Side-chain swaps in a minibinder against a Polynucleobacter MOSC domain protein

The most distinctive residue at this site was a phenylalanine on a loop of the target, a MOSC domain-containing protein from Polynucleobacter. Side chains from both the helix and the sheet of a 77-residue minibinder gathered around its ring. All structures and binding effects described here were computed, and none has been checked by experiment.

Target sequence: MPHIHSIYIAPFAGKAMLQIPSAEIIAGEGIKGDRYATSQGAFSGSIPTKIRHISLIATSGIDDANQALKNLISKPFLEAETRRNIVMQNISAQDLNDLVGVVFYLGRLKFKGIELCTPCERPAKLLGRIHFLDAFENRGGLRAEAYESGVLSCGNTLSIVRPNSL

Starting binder: MKVFEGVEPFPMTDNELFNFMEDVVFPMGVLSEKEVEKNPDYVVYLYKLENGMKVYIKAEKDPSGEYDFIVYIKPLN

That phenylalanine was target F43, flanked by binder L17, M21, V43, Y45, I57 and A59. The binder's helix also ran past target arginines R35, R52, R83, R84 and R143, and reached a largely nonpolar patch around target P123, L126 and L127. Each round made one swap in the current lead, the best design up to that point, beginning with the starting binder.

1. V43L, binder against the target: no predicted change from the current lead. The valine, on the binder's third strand, rested against target F43. Leucine kept that contact and also reached target S46, but the extra reach brought no evident benefit, and valine stayed.

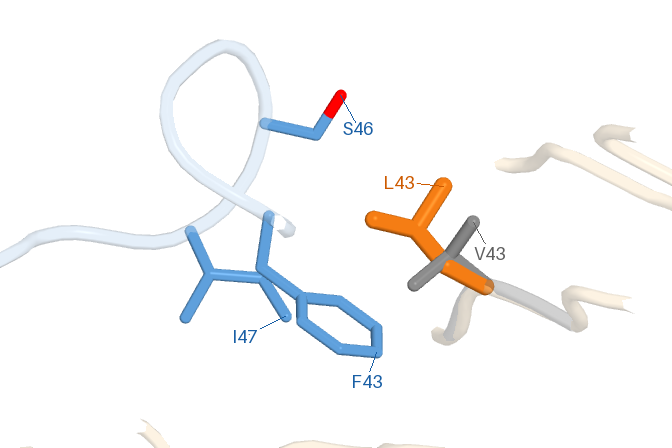
Binder V43L near target F43, S46 and I47, with the old binder laid onto the new pose and, as in all close-ups, the old side chain gray, the new one orange and target residues blue. The close-ups each come from a single predicted structure, whose polar contacts are dashed; the discussion ignores those that don't recur across predictions.

2. In this model, F10N appeared to leave the binder no better or worse at binding the target. On the first strand, the phenylalanine lay across target R122, P123 and L126. Asparagine gave up L126, stayed against P123 and hydrogen-bonded to R122. Meanwhile the backbone of binder P9 bonded to target R122, and binder M12 met target C120. These gains may have offset the loss of the ring. The swap was not kept.

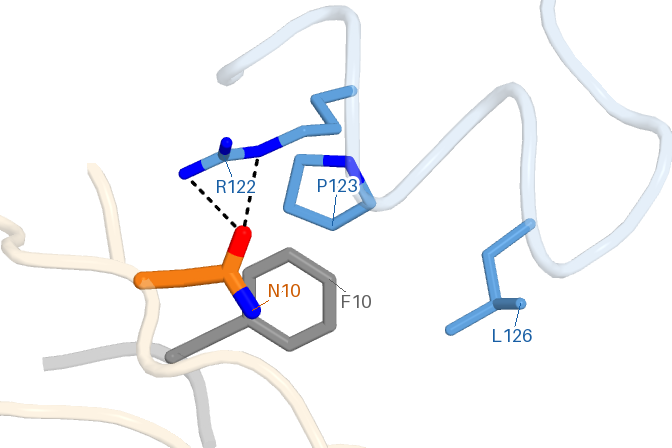
Binder F10N beside target R122, P123 and L126.

3. With E33K, the predicted hold of the binder on the target was about the same. The glutamate, on the second strand, only grazed target A13. Lysine formed a hydrogen bond to the backbone of target F43, while binder M21 lost touch with target A42. A bond from a flexible surface side chain is often worth little because water competes for both partners, which may have applied here. The lead kept its glutamate.

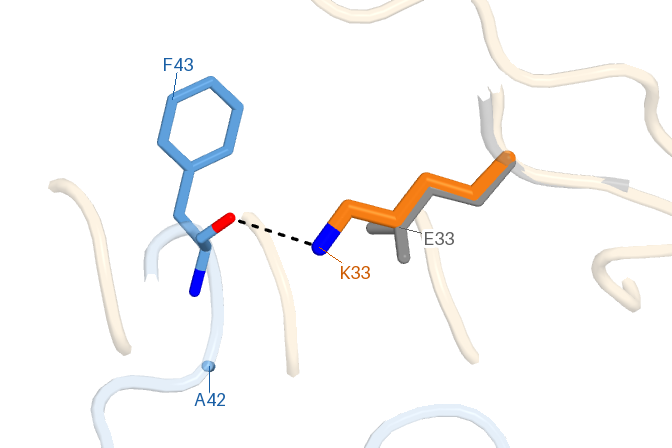
Binder E33K near target A42 and F43, with the old binder laid onto the new pose.

4. V43I brought no predicted change from the current lead. Isoleucine, branched like valine and similarly suited to a strand, made the same contact with target F43. Together with the leucine result, this suggested that any of the three aliphatic side chains could serve here. Valine remained.

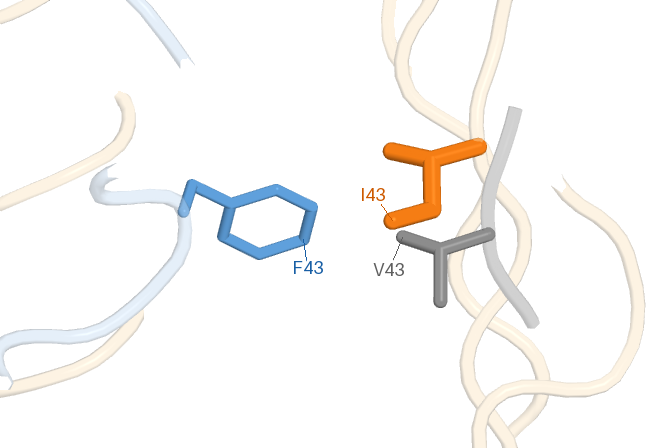
Binder V43I against target F43.

5. In the model, E8Q seemed to make the binder neither better nor worse at binding. The glutamate sat in a binder loop and formed a salt bridge with target R122, whereas glutamine found no lasting partner on the target. That bridge evidently contributed little, perhaps because it stayed exposed to water. The swap was set aside.

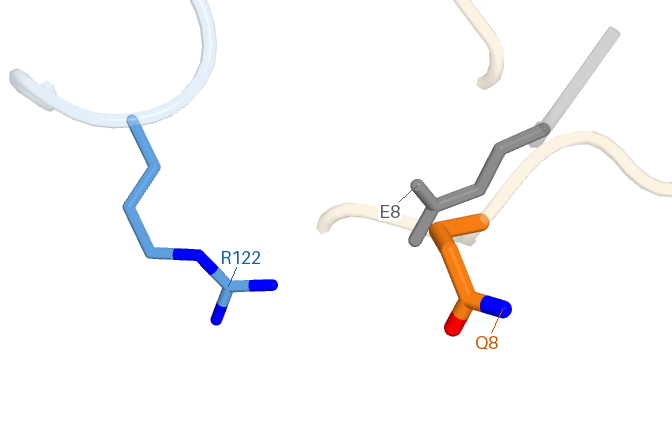
Binder E8Q near target R122.

6. With E33A, the binder's modelled grip was essentially unchanged. Alanine lost the glutamate's faint contact with target A13 and made no stable replacement. Acidic, basic and small nonpolar side chains had now fared alike, so binder position 33 looked peripheral. The lead stayed as it was.

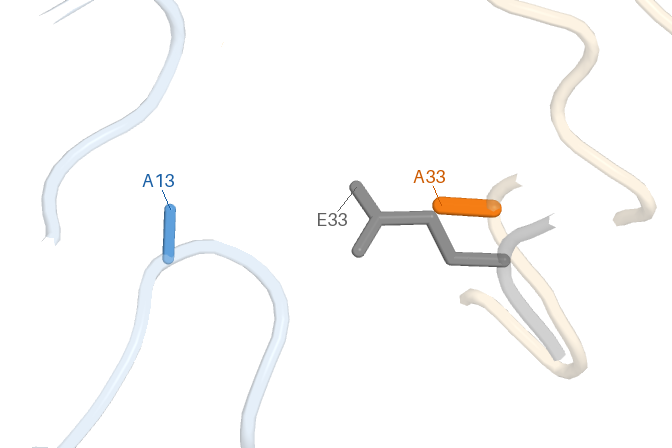
Binder E33A near target A13.

7. A59I, set against the current lead, gave no predicted change. Both side chains touched target F43 from the binder's fourth strand. With isoleucine, however, binder L17 lost target F43, and binder M21 and F26 lost target A42. The added bulk may have displaced its neighbours about as much as it contributed. Alanine was retained.

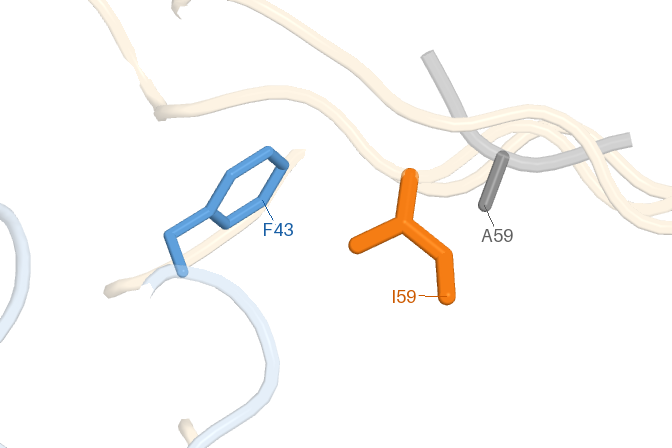
Binder A59I against target F43.

8. In this model, F18L appeared to leave the binder better at binding the target. The helix phenylalanine sat against target Y36, R52 and R143, and leucine touched the same residues. Around it, binder N15 gained a hydrogen bond to target R143 and the backbone of binder V24 gained one to target R129, while binder D14 lost a backbone bond to target R52. The smaller, more flexible leucine may have let the helix settle more comfortably, although its own contacts did not explain the gain. The L18 design became the current lead.

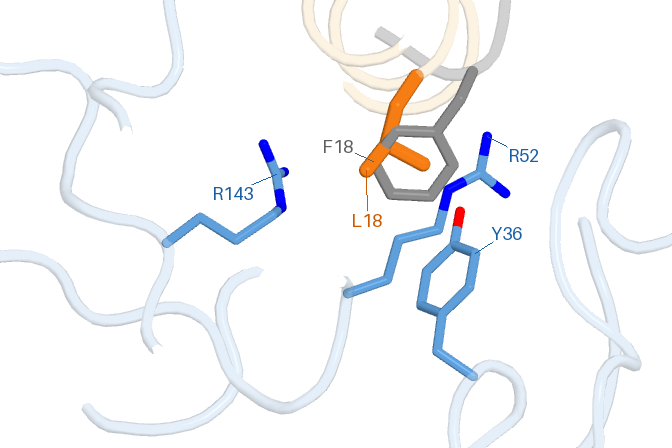
Binder F18L among target Y36, R52 and R143.

9. With F26Y, the expected hold on the target stayed much the same. In the binder's helix, either ring lay against target A13, G14, A42 and R83. The added hydroxyl made no new bond to the target, and the backbone bond from binder V24 to target R129 disappeared without evident cost. Phenylalanine stayed.

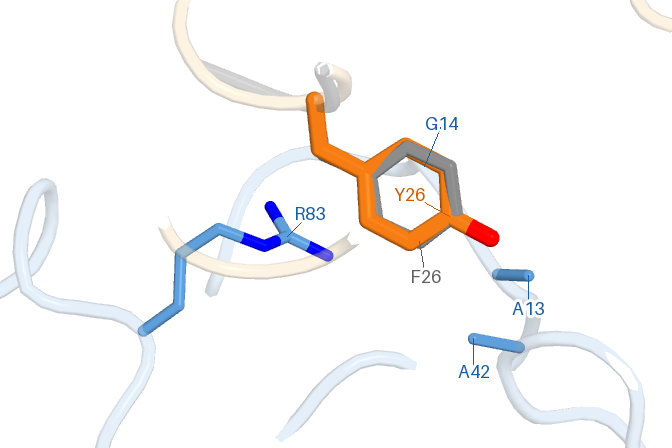
Binder F26Y beside target A13, G14, A42 and R83.

10. N19L, binder against the target: a large predicted improvement on the current lead. This helix asparagine lay along target C117, T118 and P119, hydrogen-bonding to R143 and to the backbone of T118. Leucine gave up those bonds and kept the close contact with C117, T118 and P119. A polar group must shed water to enter an interface, and the asparagine's bonds may not have repaid that cost, whereas leucine could cover the same surface with hydrocarbon. The design carrying L18 and L19 became the lead.

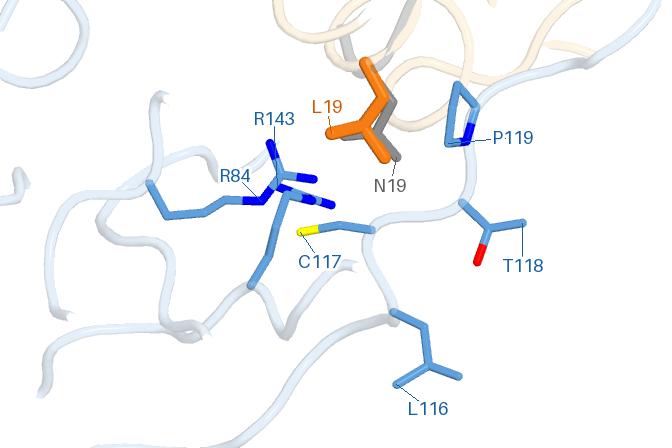
Binder N19L among target R84, L116, C117, T118, P119 and R143.

11. In the model, L19D left the binder far worse at binding. Aspartate formed salt bridges with target R52 and R143 and bonded to the backbone of target T118, but of leucine's nonpolar contacts it kept only P119. Binder L18 gained target A42. Binder D14, however, lost its bridge to target R52, and binder N15 lost its close fit against target E115 and its bond to the backbone of target L116. Aspartate probably paid heavily for burying its charge, and may have competed with D14 for the arginine. As with asparagine, attractive-looking polar bonds seemed a poor substitute for leucine, which stayed.

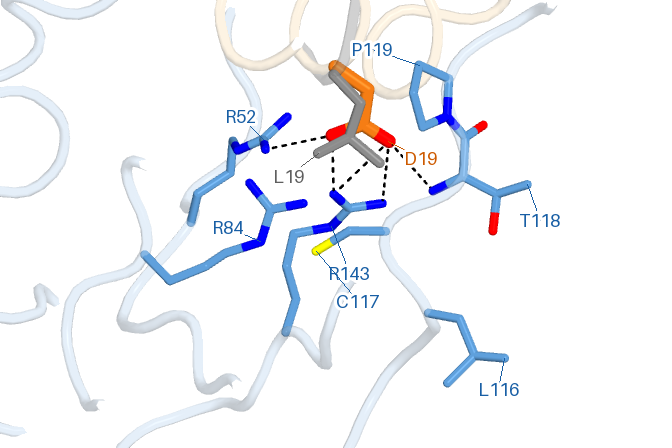
Binder L19D among target R52, R84, L116, C117, T118, P119 and R143.

12. With E22R, the predicted hold of the binder loosened sharply. From the middle of the helix, the glutamate formed salt bridges with target R35 and R83, and both touched and hydrogen-bonded to target Y36. Arginine lay against Y36 and R83 and bonded to target S55, but the bridges were gone. Binder L18 also lost target R52 and R143, and binder N15 lost its bond to the backbone of target L116. A long, positive side chain was probably a poor fit among arginines, and the swap was rejected.

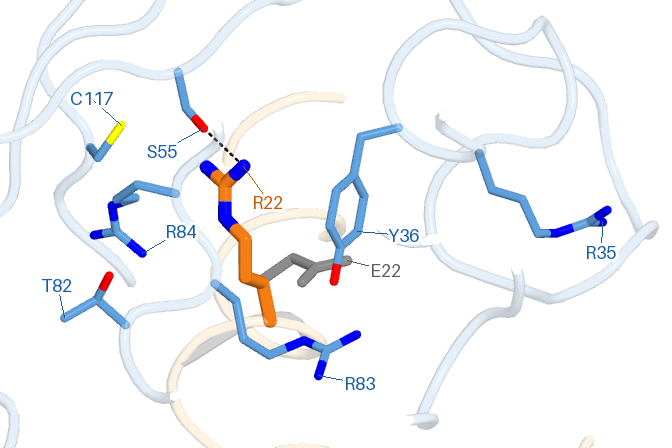
Binder E22R among target R35, Y36, S55, T82, R83, R84 and C117.

13. E22L was a large predicted regression from the current lead. Leucine touched target Y36 and R83 but could make neither the glutamate's salt bridges nor its hydrogen bond. Binder F26 gained target Y36, while binder L18, M21 and V24 lost target R52, A42 and L133, respectively. Since a neutral side chain also fared badly, repulsion alone was unlikely to explain the arginine result. The carboxylate itself appeared to matter, and E22 was kept.

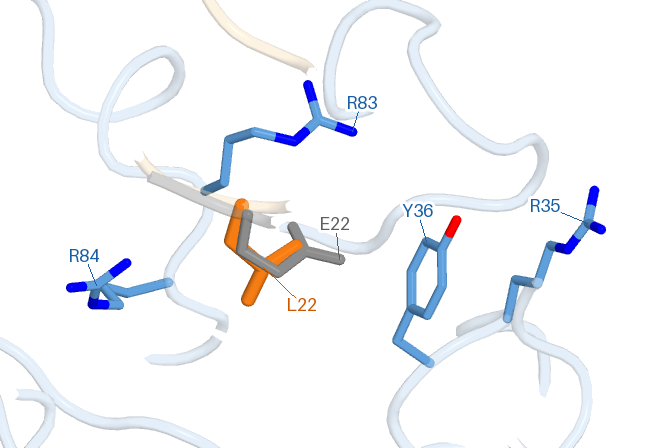
Binder E22L among target R35, Y36, R83 and R84.

14. In this model, L76E appeared to make no difference to binding. Neither side chain had a persistent contact with the target from this position on the fifth strand. Adding negative charge away from the interface seemed to offer nothing, even opposite an arginine-rich site, and the swap was not adopted.

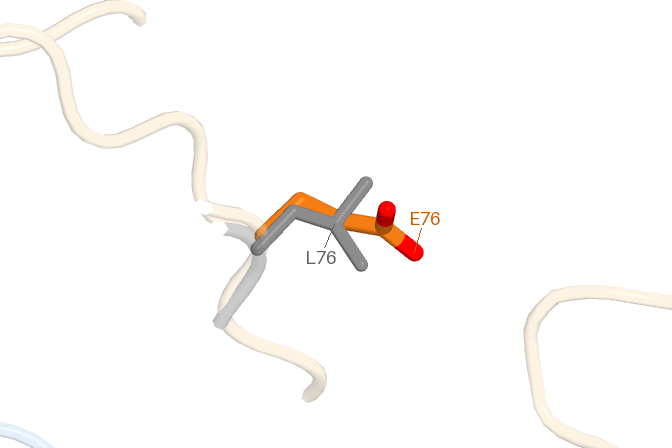
Binder L76E, with no target residue close enough to be drawn.

15. With N15K, the modelled hold on the target loosened. Near the start of the helix, the asparagine lay against target E115 and hydrogen-bonded to E115, R143 and the backbone of L116. Lysine touched target I51 and formed a salt bridge with E115, but gave up the other bonds and brought its positive charge close to target R143. Binder D14 also lost target K50 and R52, and binder L18 lost R52. A short, neutral amide that both donates and accepts hydrogen bonds probably suited these mixed charges better, and asparagine stayed.

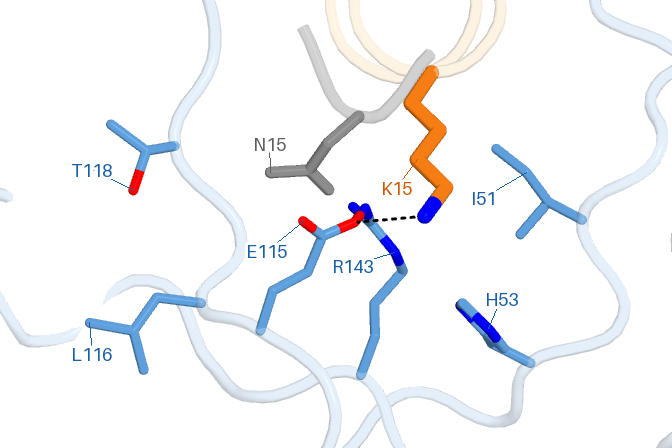
Binder N15K among target I51, H53, E115, L116, T118 and R143.

16. F69Y, binder against the target: no predicted change from the current lead. On the fifth strand, both rings rested against target I47, and the hydroxyl added no bond to the target. Phenylalanine was retained.

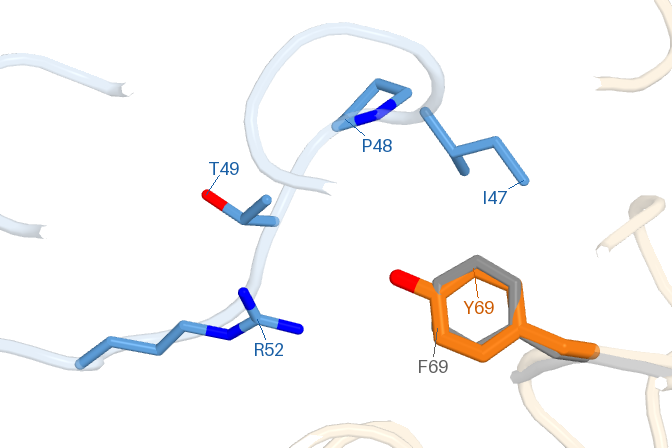
Binder F69Y near target I47, P48, T49 and R52.

The best design overall was the lead from round 10, carrying F18L and N19L. It was predicted to bind far better than the starting binder, and its interface was modelled with confidence.

Final binder: MKVFEGVEPFPMTDNELLLFMEDVVFPMGVLSEKEVEKNPDYVVYLYKLENGMKVYIKAEKDPSGEYDFIVYIKPLN

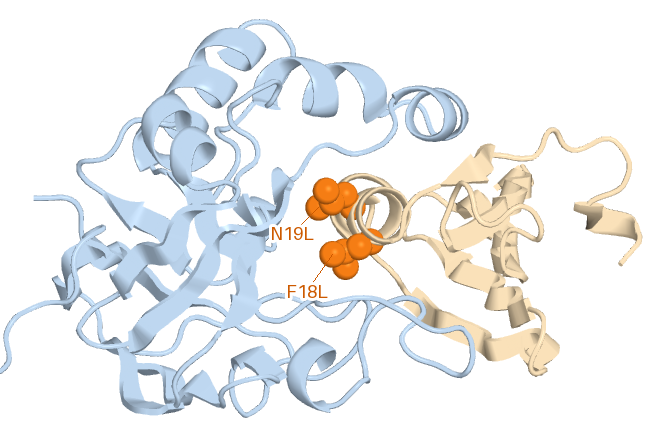
The whole final complex, with the target pale blue, the binder pale orange and the side chains that differ from the start shown as orange spheres.

For this target, the predictions favored a binder whose helix matched each patch separately. They preferred leucine to phenylalanine at binder position 18, against target Y36, R52 and R143, and strongly preferred leucine at 19, over target C117, T118 and P119. They called for glutamate at 22, paired with target R35, Y36 and R83, and favored asparagine at 15, between target E115 and R143.

Around that core, binder D14 and D23 paired with target R52 and R84, and binder F20, V24 and M28 covered target L127, though none of these was varied. The binder's nonpolar cradle for target F43 tolerated larger side chains at 43 and 59 without predicted gain. Either phenylalanine or tyrosine served at binder positions 26 and 69, and the swaps at 8, 10, 33 and 76 mattered little. What the predictions disfavored was a polar or acidic side chain at 19, loss of the acid at 22, and lysine at 15, even when the swap offered a new salt bridge or hydrogen bond.